User: What is the target?

Expert: It is a dehydrogenase from Motiliproteus, possibly just one domain of it, and the binder is a nanobody. All structures and binding effects here are predictions and may be mistaken.

User: These are the sequences.

Target: MSQTPAIRTQLLQLFQQSVQALKATGSDEAVEIIEQRFEQVFDAIDQEQEYKHLAQDVLSSLITMHPNLTPMIPRQLLWQLGGSCLHFLSDEEIDQFSREEELH

Starting nanobody: QVQLQESGGGLVQPGGSLRLSCAASGTDFSMTPMGWYRQAPGKERELVASISVSGSAKYAESVEGRFTISRDNVKNTLYLQMNSLKPEDTAMYYCRDRFQGSWGQGTQVTVSS

Where is the site?

Expert: It lies on helices between target Arg8 and Asp46. Hydrophobic Leu12, Phe15, Val19, Val31, Phe38 and Phe42 sit among polar and charged residues, with acids running from Asp28 to Asp46. Numbering is sequential along each chain, not by an antibody scheme.

User: The first trial makes two nanobody substitutions, S54L in CDR2 and Q100A in CDR3. What happens?

Expert: The pair gives a predicted gain and becomes the baseline. Ser54 hydrogen-bonds to target Glu32, whereas Leu54 lies against target Asp28, Val31 and Glu32. Binder Ser56 also loses its bond to Glu32, and Ala100 only grazes target Leu12, where Gln100 rested. Leucine's broader nonpolar contact may outweigh the lost bonds, but neither substitution is tested alone.

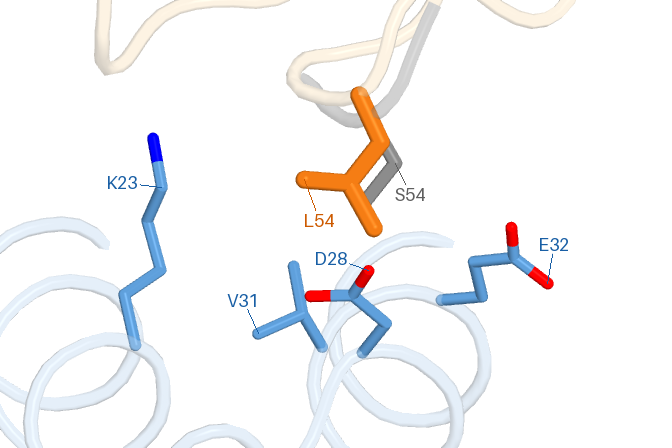
S54L beside target Lys23, Asp28, Val31 and Glu32, with the old side chain gray, the new one orange and target residues blue. In every panel, a dashed line is a polar contact in that particular model; some don't hold up in repeat predictions, and the text doesn't count them.

User: What about G101N in CDR3?

Expert: It is a predicted loss. Gly101 hardly reaches target Arg8, while Asn101 presses against it. The added contact does not explain the loss, though the loop may need glycine's flexibility or small size.

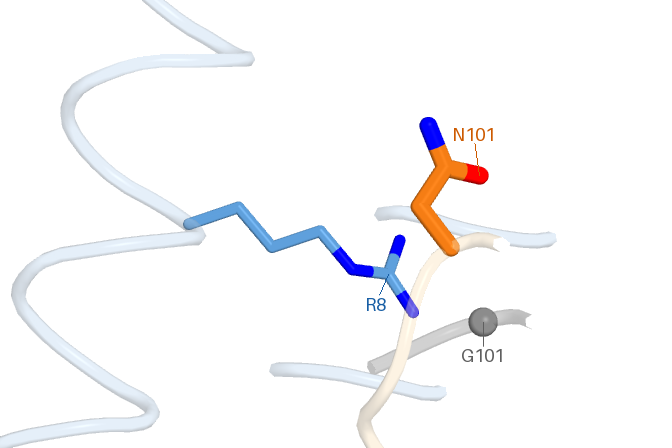
G101N beside target Arg8.

User: And M31E with P33A, both in CDR1?

Expert: A large loss is predicted. Glu31 keeps methionine's contacts with target Gln16, Val19 and Gln20 but not Lys23, and Ala33 largely gives up proline's contact with target Glu35. Binder Val53 also leaves target Phe15. A charge beside Val19 could be costly, as could losing proline's rigidity.

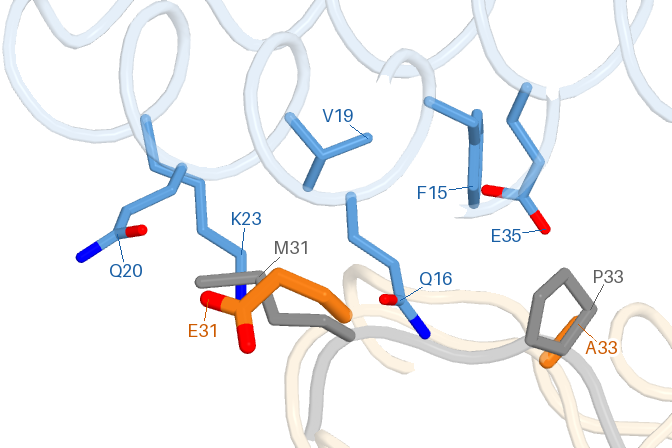
M31E and P33A with target Phe15, Gln16, Val19, Gln20, Lys23 and Glu35.

User: How does L54Y fare with R96K in CDR3?

Expert: Together they bring a predicted loss. Tyr54 hydrogen-bonds to target Asp28 and reaches Lys23, but leaves Glu32. Lys96 keeps arginine's salt bridge to target Asp46 without sitting close to the positive Arg8. That looks harmless, which casts suspicion on the ring without proving it responsible.

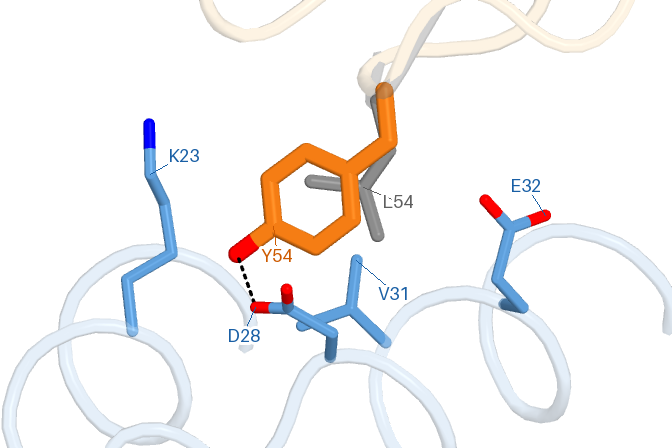
L54Y among target Lys23, Asp28, Val31 and Glu32.

User: What does G101R do?

Expert: The predicted loss is large. Unlike glycine, Arg101 forms a salt bridge with target Asp46, but it also lies against target Arg8, a like charge. Binder Met31 loses target Gln16, and Val53 loses Phe15. Repulsion may add to a general cost of replacing this glycine.

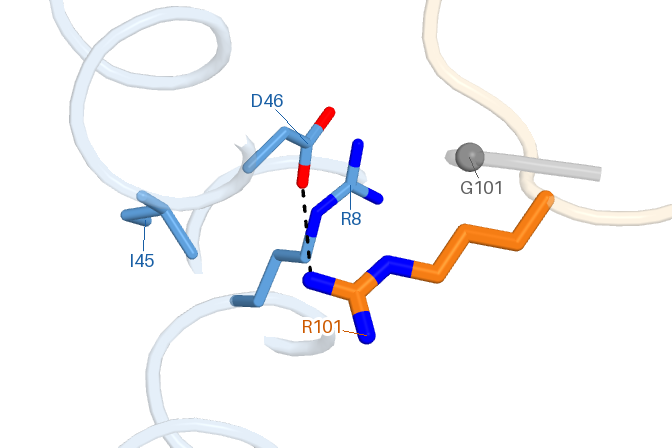
G101R near target Arg8, Ile45 and Asp46.

User: And L54F by itself?

Expert: This is a predicted loss. Like tyrosine, Phe54 keeps target Asp28 and Val31 while trading Glu32 for Lys23. With no other substitution involved, it suggests that an aromatic ring fits this spot less well than leucine.

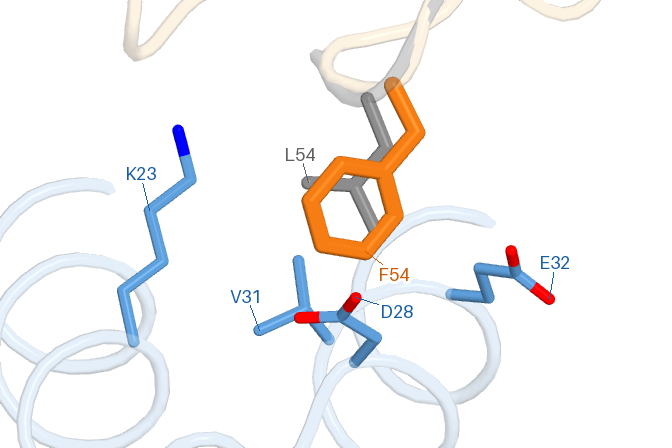
L54F among target Lys23, Asp28, Val31 and Glu32.

User: What comes of P33R with S52L in CDR2?

Expert: They produce a large predicted loss. Arg33 forms salt bridges with target Glu35 and Glu39, and Leu52 rests on Glu35, which serine only brushed. However, binder Phe99 loses target Phe38, Met31 loses Lys23, and Arg98 loses its backbone bond to Arg8. The two bigger side chains may displace their neighbors.

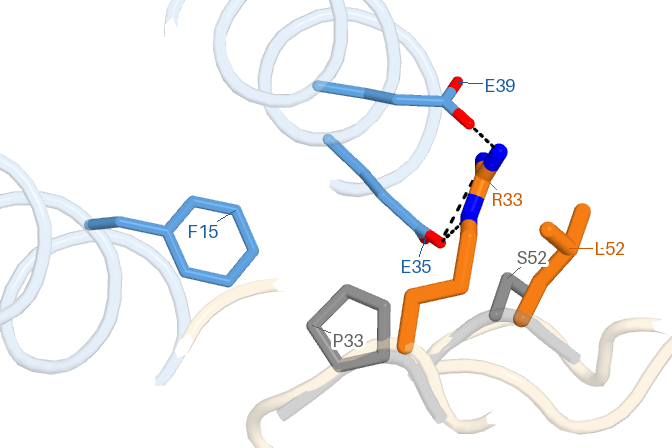
P33R and S52L with target Phe15, Glu35 and Glu39.

User: How about M31A with S52T?

Expert: The result is a predicted gain, so both enter the baseline. Ala31 gives up target Lys23 but keeps Gln16, Val19 and Gln20, while Thr52 settles against Glu35. New hydrogen bonds join binder Thr27 to target Gln16, and binder Asp28 and Ser30 to target Gln20. A smaller residue 31 may let CDR1 sit closer, though the credit belongs to the pair.

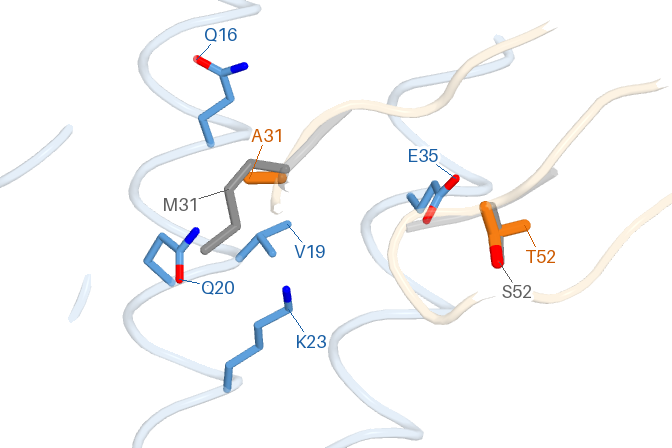
M31A and S52T with target Gln16, Val19, Gln20, Lys23 and Glu35.

User: What follows from L54I with F99W in CDR3?

Expert: A large predicted loss follows. Ile54 touches the same residues as leucine. Trp99 keeps phenylalanine's contacts with target Phe15, Phe38, Glu39 and Phe42, adding Leu12 and Glu35. Yet binder Arg96 loses its salt bridge to Asp46, and Arg98 its backbone bond to Arg8. The larger ring may shift CDR3, although isoleucine could contribute too.

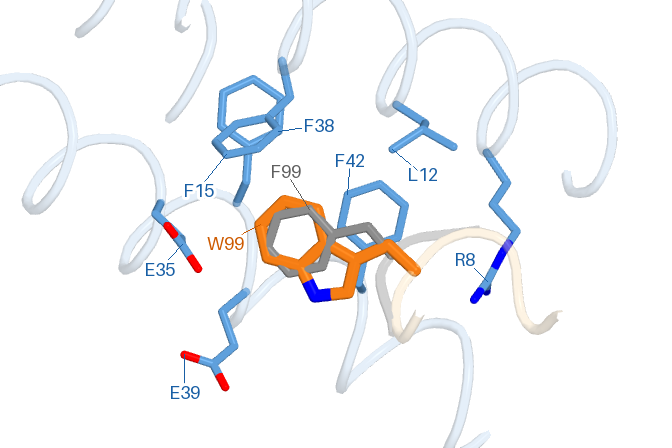
F99W among target Arg8, Leu12, Phe15, Glu35, Phe38, Glu39 and Phe42.

User: And F99Y alone?

Expert: One added hydroxyl brings a large predicted loss. Tyr99 still touches target Glu39 and Phe42 but loses Phe15 and Phe38, and CDR1 sheds hydrogen bonds to target Gln16 and Gln20. This aromatic patch probably accommodates a polar tip poorly.

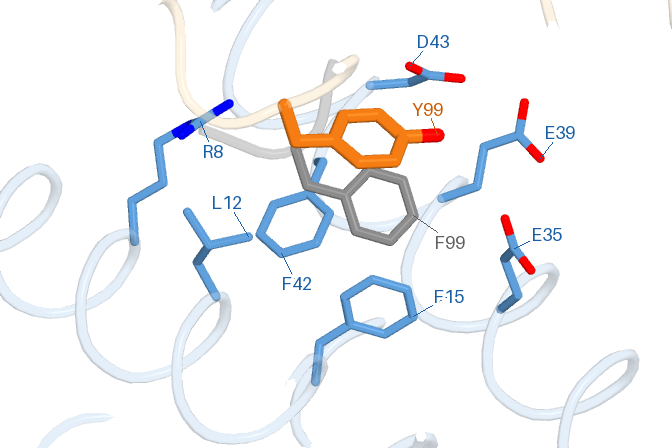
F99Y among target Arg8, Leu12, Phe15, Glu35, Glu39, Phe42 and Asp43.

User: What about R96S with F99I?

Expert: The prediction is a loss. Ser96 has no lasting target contact, so the salt bridge to Asp46 disappears. Ile99 touches target Leu12, Phe15 and Phe42 but misses Phe38 and Glu39. Either the missing charge or the less complete filling of the patch could be responsible.

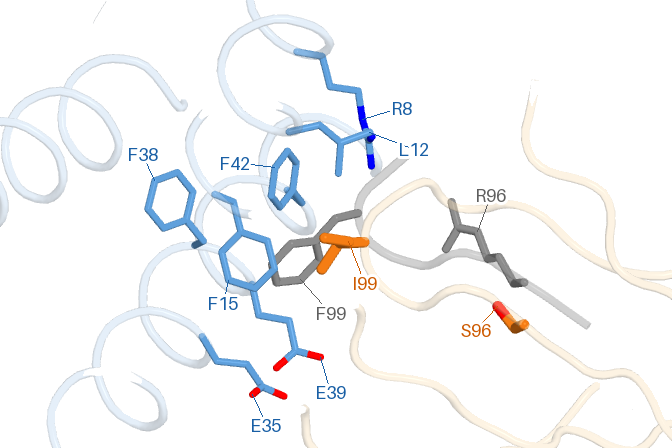
F99I and R96S with target Arg8, Leu12, Phe15, Glu35, Phe38, Glu39 and Phe42.

User: How do S30T in CDR1 and A100P turn out?

Expert: They come out as a large predicted loss. Thr30 keeps serine's bonds to target Gln20 and Lys23. Pro100 gains contact with target Leu12 and a backbone bond to Arg8, while binder Arg98 loses its own. Proline may constrain CDR3 unfavorably, but the contacts leave the size of the loss unexplained.

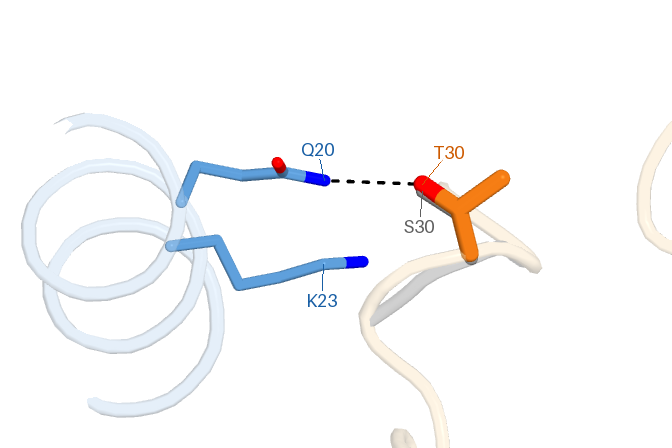
S30T beside target Gln20 and Lys23.

User: And S30R with R98M?

Expert: Predicted binding is essentially unchanged, and the baseline stays. Arg30 drops serine's hydrogen bond to target Gln20, and Met98 drops arginine's salt bridges to target Glu39 and Asp43. Both keep their backbone bonds. Those bridges may be worth little, perhaps because water competes for the charges, or the substitutions may offset each other.

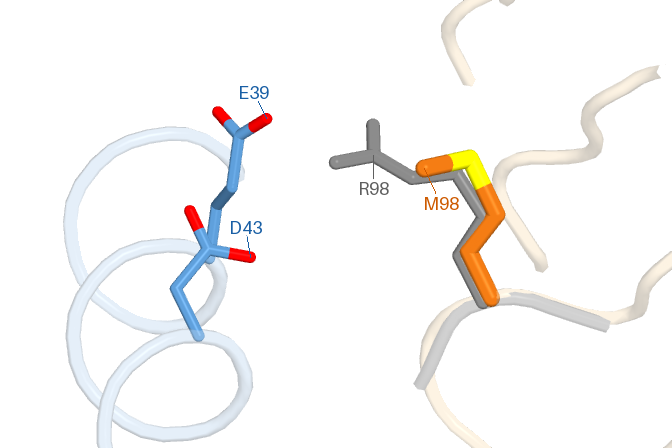
R98M near target Glu39 and Asp43.

User: What does L54Q do alongside R98K?

Expert: The prediction is about level, so neither is kept. Gln54 hydrogen-bonds to target Asp28 and retains leucine's contacts with Val31 and Glu32. Lys98 bridges to target Glu39 but not Asp43. Position 54 seems to tolerate a polar side chain that covers the same ground.

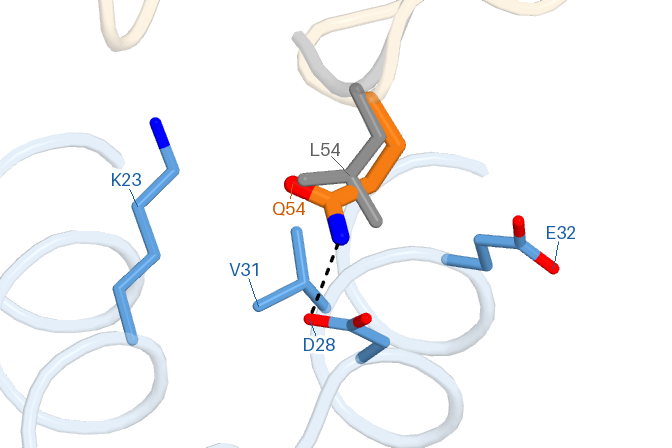
L54Q among target Lys23, Asp28, Val31 and Glu32.

User: How does G101Y fare?

Expert: It gives a large predicted loss. Tyr101 lies against target Pro5 and Arg8, far more contact than glycine makes, but CDR1 loses hydrogen bonds to target Gln16 and Gln20. Neutral, charged and aromatic replacements all do worse, suggesting that a side chain here disturbs how the nanobody sits.

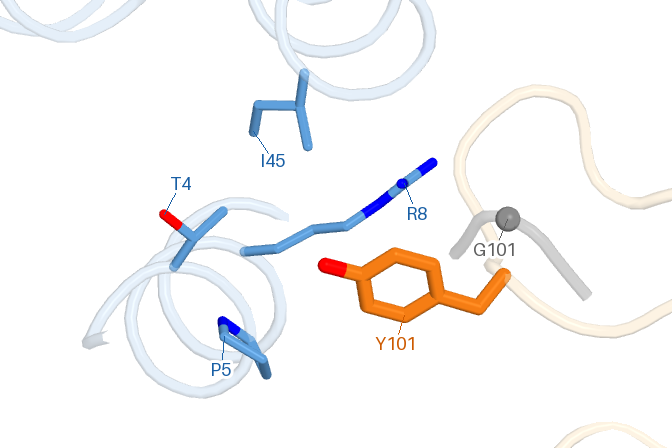
G101Y near target Thr4, Pro5, Arg8 and Ile45.

User: And T32S in CDR1?

Expert: It earns a predicted gain and joins the baseline. Ser32 hydrogen-bonds to target Gln16 just as threonine does, so the contacts offer no explanation. Removing the methyl group might ease the loop's fit.

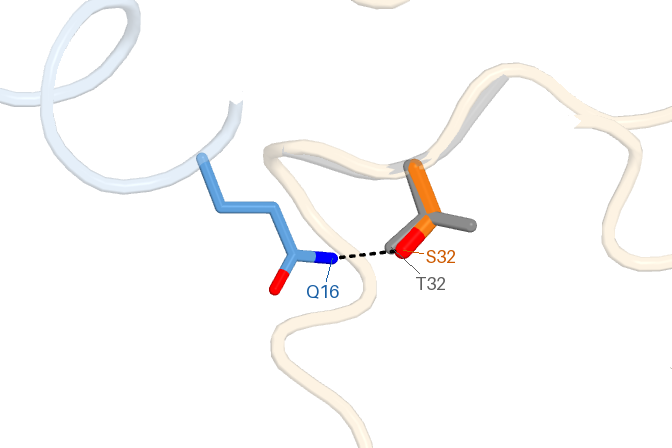
T32S beside target Gln16.

User: Which design is best overall?

Expert: The one carrying M31A, T32S, S52T, S54L and Q100A. It shows a large predicted gain over the start, and its interface is modelled with confidence.

Final nanobody: QVQLQESGGGLVQPGGSLRLSCAASGTDFSASPMGWYRQAPGKERELVASITVLGSAKYAESVEGRFTISRDNVKNTLYLQMNSLKPEDTAMYYCRDRFAGSWGQGTQVTVSS

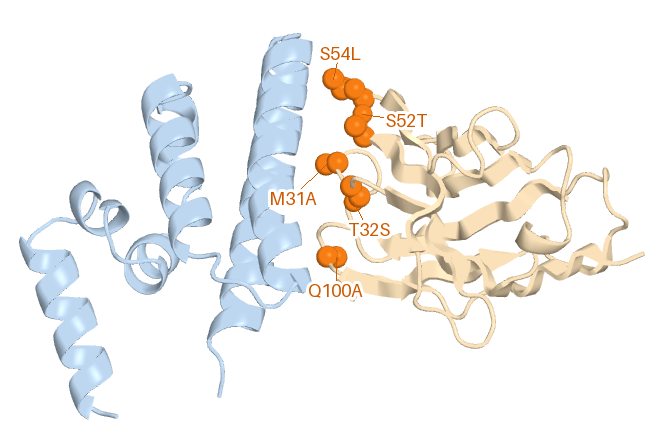
The final complex, with the target pale blue, the binder pale orange and side chains that differ from the start as orange spheres.

User: What does this target want from a binder?

Expert: The predictions favor phenylalanine at binder position 99, against target Phe15, Phe38 and Phe42, with Pro33 and Val53 also covering Phe15 and Glu35. In CDR1 they favor small Ala31 and Ser32, with polar residues at 27, 28, 30 and 32 bonding to target Gln16 and Gln20. In CDR2 they favor Thr52 against target Glu35 and leucine, or possibly glutamine, at 54 against Val31 and Glu32.

Binder Arg96 and Arg98 meet the target's acids, though 98 appears tolerant of change. The predictions argue against rings at 54, tyrosine at 99 and replacing Gly101. With less certainty, because they appear only in pairs, they also disfavor Glu31, Leu52, Trp99, Pro100 and replacing Pro33. An extra contact or salt bridge does not seem to pay when it unsettles the rest of the interface.